Student: The target is a MarR family winged helix-turn-helix transcriptional regulator from Actinomycetes.

Target sequence: MSREDLHVTGLGTQLRRLLDRLEHDVADLGADLGLEGWRPRYSPVVRAVLAHGPLTIREVARATGVTHSAASQTVAQMRRDGWLRTARGVDGRERVVDLTGRARELVPLLEREWRTTEVAVADLDAELPMPLGELLTSAERALDRRSLRERMP

Starting minibinder: MDDEEIEEAAADLLFLADLIWDAEEDGDDAEAKEVFEEFAEKAQELTEEERDDILSFYESEASNGDDDLSHRLSNLRTYFALALDRYRRNHH

In silico complex, binder last:
Amino acid sequence: MSREDLHVTGLGTQLRRLLDRLEHDVADLGADLGLEGWRPRYSPVVRAVLAHGPLTIREVARATGVTHSAASQTVAQMRRDGWLRTARGVDGRERVVDLTGRARELVPLLEREWRTTEVAVADLDAELPMPLGELLTSAERALDRRSLRERMP
Amino acid sequence: MDDEEIEEAAADLLFLADLIWDAEEDGDDAEAKEVFEEFAEKAQELTEEERDDILSFYESEASNGDDDLSHRLSNLRTYFALALDRYRRNHH
Repeated sequence: MSREDLHVTGLGTQLRRLLDRLEHDVADLGADLGLEGWRPRYSPVVRAVLAHGPLTIREVARATGVTHSAASQTVAQMRRDGWLRTARGVDGRERVVDLTGRARELVPLLEREWRTTEVAVADLDAELPMPLGELLTSAERALDRRSLRERMP
Repeated sequence: MDDEEIEEAAADLLFLADLIWDAEEDGDDAEAKEVFEEFAEKAQELTEEERDDILSFYESEASNGDDDLSHRLSNLRTYFALALDRYRRNHH
């Protein structure tokens, strides 16, 4: 039984494996930069809060393009790891999240990590038939037009 | 309550449950009480069926071996039970 047969039937497994590999390498860079407790999947949330200020969980989900449930889980982990803190929103009925003081002090290192990763991804892309991000964006657009379920006989 | 409303309510209540648990672990009784009051206020607006739907929403994700989500779901169940008990005491 060849690995290629398993690969064809396991596209989701392949994507997860690739993502795990990339995140591992970025986490290694983070450790070298002194970013203790940082996980690359936190980047979209940090970027959203830097851009928009304190956000509710719903606003985090919208800004990062994930489900409300996924945003909640990521925020919970970021709070435990010391990256986010909570406060009350303007009307007192909603809770918002914001960067901790520790997180704000580390933003320059996060931005360095982001730029360094971008350079490395560009180098990787040069070995591919096309840039990986462009392929992924095209796939998402195609699925928006016609879902994978709709493509199933 | 449609699937989007269930997901939103579930995420909001799970977030409050996390805050209660964290405050209890820190020994911050005043904060734990304050957040629990907010949790209970939201929970009492739900029917038994809606609470069950919310718990079922996370049960599916937790069954995939997510130990952290399983712990948080257990906390959510506990706080629902405490909120219902509080409501019954205040209205009996």

All structures and outcomes here are computed predictions, not experimental measurements.

What does D66N do? The binder's loop residue D66 only grazes target Q73.

Tutor: Predicted binding is about the same, so the starting design stays. N66 cannot be placed reliably, which leaves its contacts unknown.

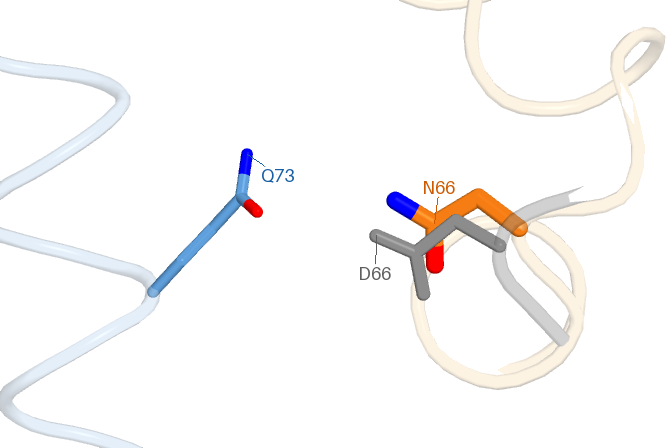
D66N beside target Q73, with the old side chain in gray, the new one in orange and the target in blue. Only one of the repeated predictions is pictured each time, with dashes for its possible hydrogen bonds; the description keeps to bonds found in a majority of the models.

Student: In binder helix 4, R72 sits near another positive charge, target R80. What about R72Y?

Tutor: There is little change in predicted binding, and R72 stays. The tyrosine rests against target A76 and hydrogen-bonds to R80, while helix 1 gains contacts with target S72 and V75. These apparent gains don't explain the flat result.

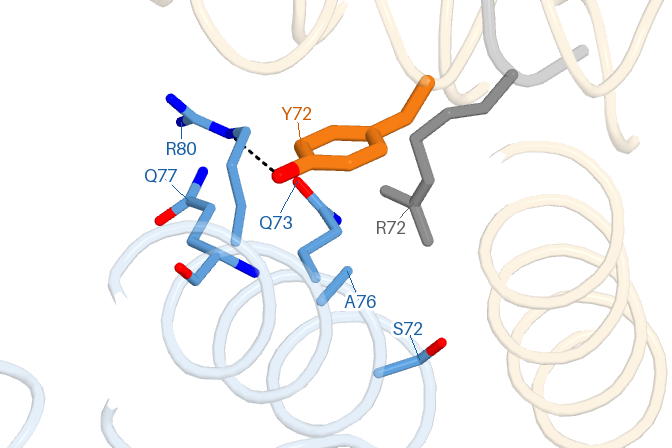
R72Y with target S72, Q73, A76, Q77 and R80.

Student: And F15L/L19I/D68G? In helix 1, F15 contacts target I57, T86 and V97, and L19 contacts target T86 and R95. In helix 4, D68 forms a salt bridge with target R80.

Tutor: Predicted binding is much stronger, making this the best design so far. L15 keeps target I57 and T86, I19 keeps both partners, and G68 gives up the salt bridge. Binder A11 shifts from target H68 to I57, and binder L16 and L69 gain contacts. The smaller leucine may let helix 1 seat better, though this mutant cannot separate the three substitutions.

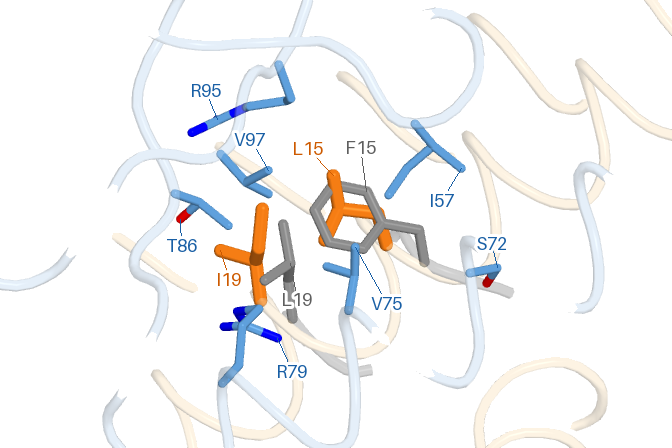
F15L and L19I with target residues including I57, T86, R95 and V97.

Student: How does E7T/L16Q/Y58L/G68D fare? Binder E7 and L16, in helix 1, touch target H68 and R95 respectively. Y58 in helix 3 touches target S69, and G68 has no stable partner.

Tutor: It weakens predicted binding and is dropped. T7 hydrogen-bonds to target H68 and D68 regains the bridge to target R80, but Q16 and L58 lose their contacts, as do binder F57 and L69. The lost packing probably outweighs the polar gains.

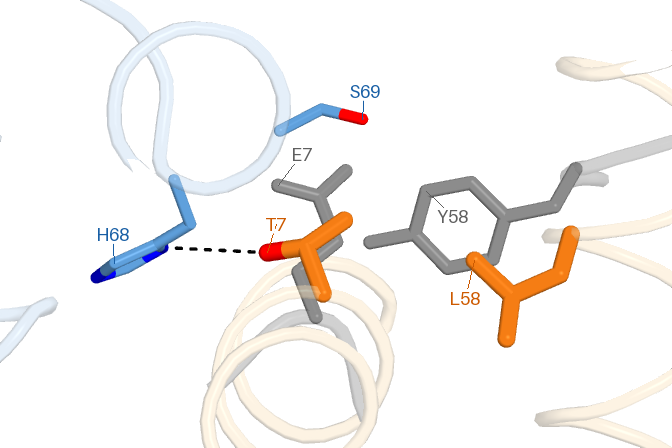
E7T and Y58L with target H68 and S69.

Student: Binder R72 now hydrogen-bonds to the backbone and side chain of target S72 and lies against A76. What does R72Y do in this setting?

Tutor: Predicted binding is much weaker, so arginine stays. Tyrosine keeps target A76 but loses the hydrogen bonds, and helix 1 loses packing against target I57, R58 and R95. The same substitution was neutral earlier, plausibly because the arginine had not yet formed those bonds.

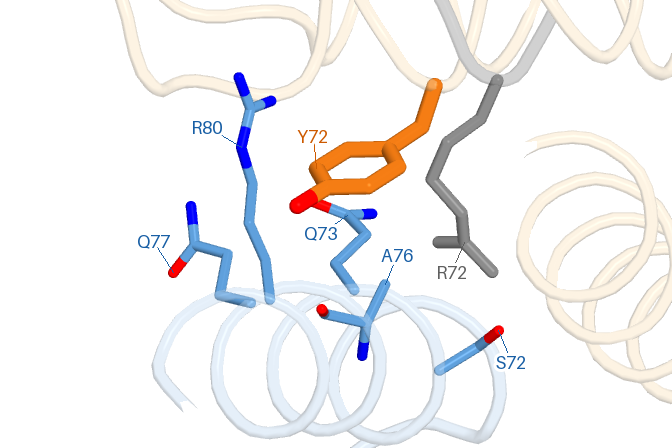
R72Y among target S72, Q73, A76, Q77 and R80.

Student: What about G68Y, where the helix 4 glycine has no lasting contact?

Tutor: This mutant has stronger predicted binding and becomes the best design so far. Y68 lies across target A76, Q77 and R80. Its broad ring probably covers the alanine and the nonpolar stems of the longer side chains, a surface glycine cannot reach.

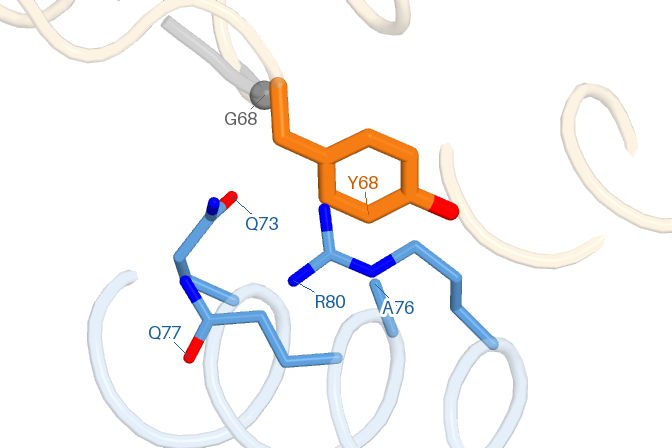
G68Y with target Q73, A76, Q77 and R80.

Student: Then D66N/Y68A/S70A/Y87D? Binder D66 now hydrogen-bonds to target Q73, Y68 covers that patch, and S70 and Y87 in helix 4 make no steady contact.

Tutor: Predicted binding is weaker, and none is kept. N66 retains its hydrogen bond, but A68 only brushes target R80, and binder R72 loses bonds to target Q73 and the S72 backbone. Removing the ring is a likely cause, though the other substitutions may contribute.

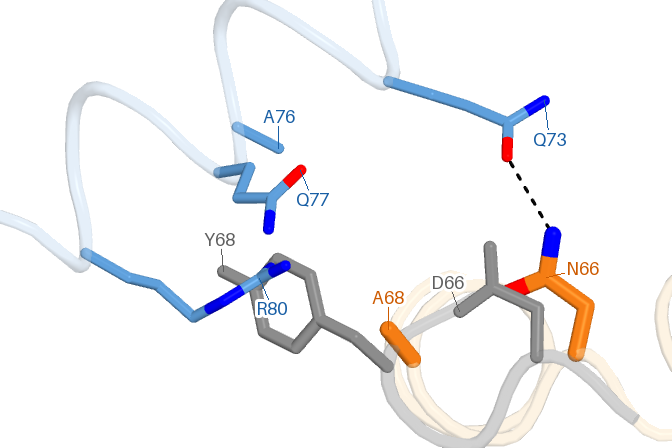
Y68A and D66N with target Q73, A76, Q77 and R80.

Student: What happens with I19Q/E34Q/V35W? Binder I19 sits against target T86 and R95. In helix 2, E34 pairs with target R88, and V35 grazes target R95.

Tutor: The mutant is set aside, with far weaker predicted binding. Its placement is too uncertain for contacts to explain why. A more polar packing residue, a lost charge and a bulky tryptophan are all possible causes.

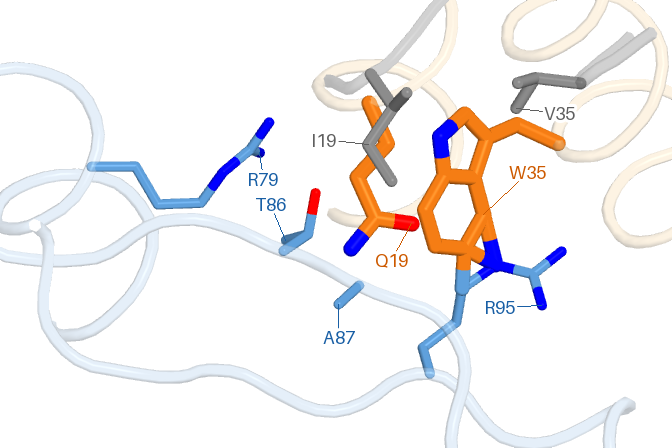
I19Q and V35W with target R79, T86, A87 and R95.

Student: And L15F alone? The binder's leucine contacts target I57 and T86.

Tutor: Predicted binding becomes much weaker, so L15 stays. Phenylalanine reaches target R95 and V97 as well, but binder A11 moves from target I57 back to H68, and binder F57 leaves target S69. The ring may prop the binder out of its better position despite touching more residues. This supports a role for F15L in the earlier gain.

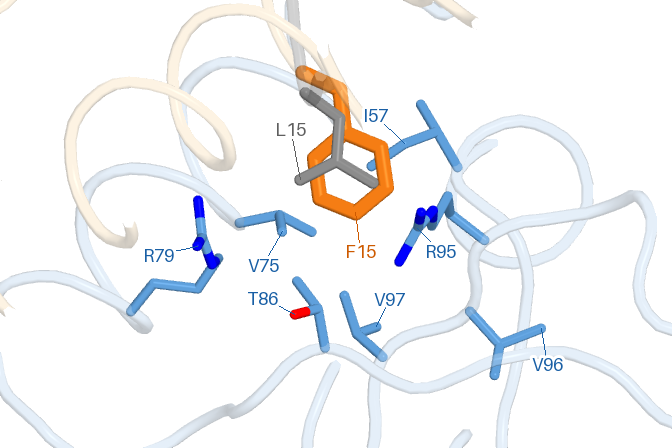
L15F with target residues including I57, T86, R95 and V97.

Student: How about A11E/E34D/V35D/E38D? A11 in helix 1 contacts target I57. In helix 2, E34 pairs with target R88, V35 skims target R95, and E38 pairs with both arginines.

Tutor: Much weaker predicted binding rules it out. D35 and D38 each bridge both arginines, while the shorter D34 hardly reaches them. E11 meets target H68, S69 and S72 instead of I57, and binder L15, F57 and Y58 lose packing. Glutamate may be too large for the alanine's spot, but its effect isn't isolated.

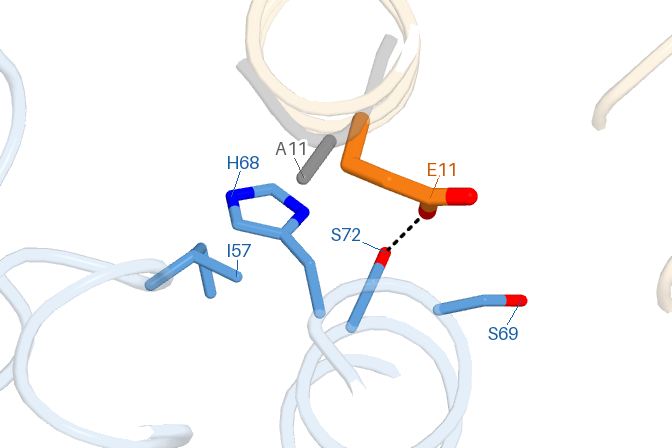
A11E with target I57, H68, S69 and S72.

Student: What of Y58F/D66N/Y68D? Binder Y58 touches target S69, D66 bonds to target Q73, and Y68 spans target A76, Q77 and R80.

Tutor: Predicted binding is far weaker, so the best design so far stands. F58 and N66 keep their contacts. D68 trades the packing for a salt bridge with target R80, and binder R72 again loses hydrogen bonds. A solvent-exposed charge pair seems a poor replacement for the ring, although Y58F could also matter.

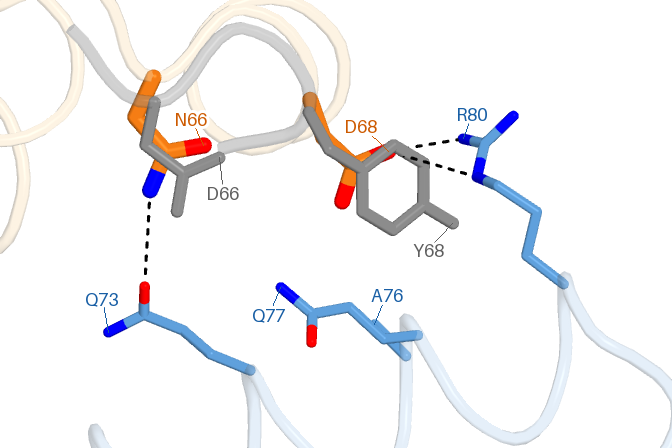
Y68D and D66N with target Q73, A76, Q77 and R80.

Student: What does A11G do, given that the binder's alanine rests on target I57?

Tutor: It makes predicted binding weaker, and alanine stays. Glycine scarcely reaches target I57, H68 or S72, and binder E34 loses its salt bridge. The methyl group probably fills a small space, and glycine may also destabilize the helix.

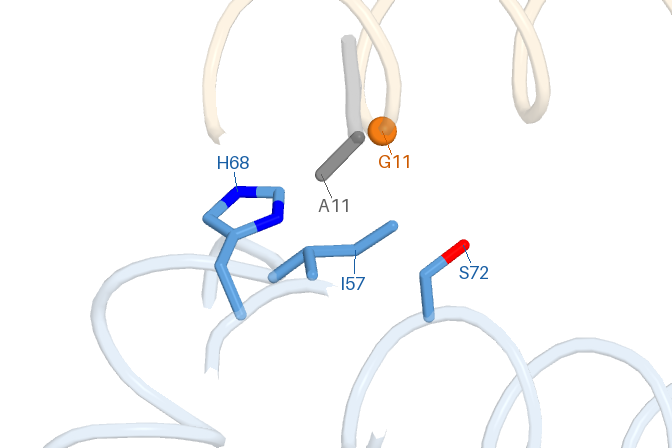
A11G with target I57, H68 and S72.

Student: And E7S/D12N/E25Q/K33A? Binder E7 lies against target H68. D12 and E25 in helix 1 and K33 in helix 2 have no regular target partner.

Tutor: Predicted binding is stronger, and all four carry into the best design so far. S7 keeps the contact with target H68 and adds a hydrogen bond, the backbone of binder E8 bonds to that histidine too, and N12 just reaches target I57. A closer fit around the histidine may help, as may the altered charge, but no single substitution can take the credit.

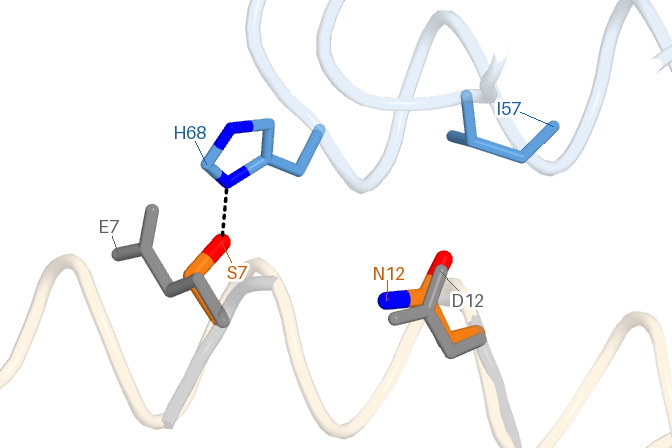
E7S and D12N with target I57 and H68.

Student: How does D22E/R72Y/L84M do? D22 in helix 1 pairs with target R79. Binder R72 bonds to target S72 and Q73 and touches A76, while L84 in helix 4 has no stable contact.

Tutor: Predicted binding is much weaker, and the mutant is dropped. E22 keeps the salt bridge, and M84 remains without a partner. Y72 contacts target A76 and R80 but gives up the bonds to target S72 and Q73, and helix 1 loses some packing. R72Y is the likeliest cause, given its effect alone once the arginine was hydrogen-bonded.

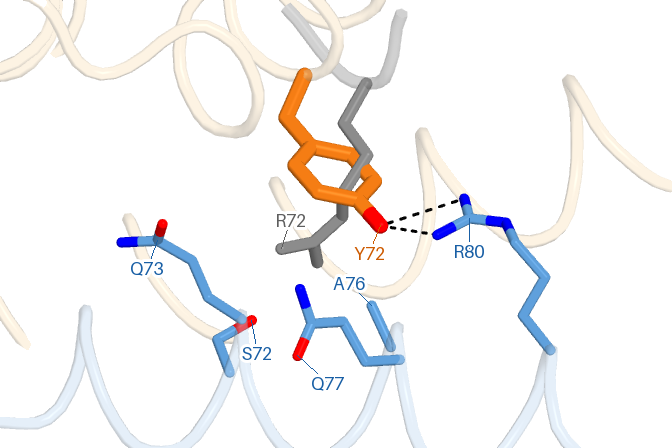
R72Y alongside target S72, Q73, A76, Q77 and R80.

Student: What about E34Q/D66S/L69Y/R72T? Binder E34 pairs with target R88, D66 and helix 4's L69 both contact target Q73, and R72 holds the network just described.

Tutor: These give far weaker predicted binding and are not kept. Y69 hydrogen-bonds to target S69 and Q73, but binder S66 and T72 lose contact, Q34 only grazes target R88, and Y68 slips off target Q77 and R80. The new bonds apparently cannot offset such widespread losses.

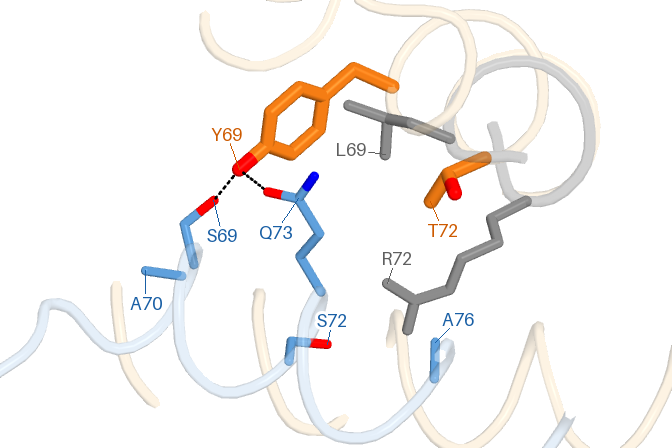
L69Y and R72T with target S69, A70, S72, Q73 and A76.

Student: And K42I? This helix 2 lysine lightly touches target R93.

Tutor: Predicted binding is essentially unchanged, so K42 stays. Isoleucine makes no lasting contact, suggesting that this position contributes little.

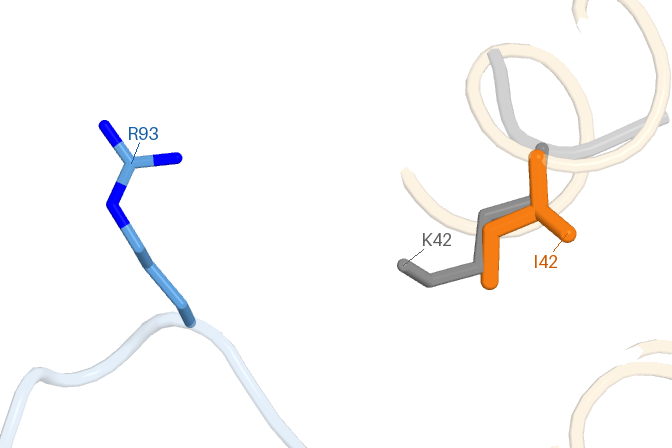
K42I with target R93.

Student: Which design is best overall, and what does this target want from a binder?

Tutor: The best carries E7S/D12N/F15L/L19I/E25Q/K33A/D68Y. Its predicted binding is much stronger than the starting design's, and its interface is modelled with confidence.

Final sequence: MDDEEISEAAANLLLLADIIWDAEQDGDDAEAAEVFEEFAEKAQELTEEERDDILSFYESEASNGDDYLSHRLSNLRTYFALALDRYRRNHH

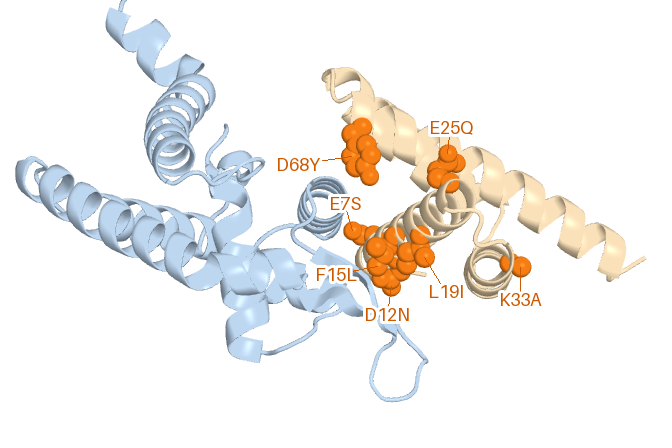
The final complex, with the target in pale blue, the binder in pale orange and side chains that differ from the start as orange spheres.

Tutor: The predictions favor closely fitted nonpolar side chains on binder helix 1: alanine at 11 against target I57, leucine at 15 against target I57 and T86, and perhaps isoleucine at 19 against target T86 and R95. On helix 4, they favor tyrosine at 68 across target A76, Q77 and R80, and arginine at 72 hydrogen-bonded to target S72 and Q73.

The best design has further contacts whose individual value is less certain. A small polar serine at 7 bonds to target H68, aromatic residues at 57 and 58 meet target S69, and acidic residues at 8, 22, 34 and 38 pair with target R58, R79, R88 and R95.

The predictions argue against phenylalanine at 15, glycine at 11 and replacing a hydrogen-bonded R72. Combined substitutions also cast doubt on glutamate at 11 and on alanine or aspartate at 68. Extra salt bridges do not appear to make up for disturbed packing on this surface.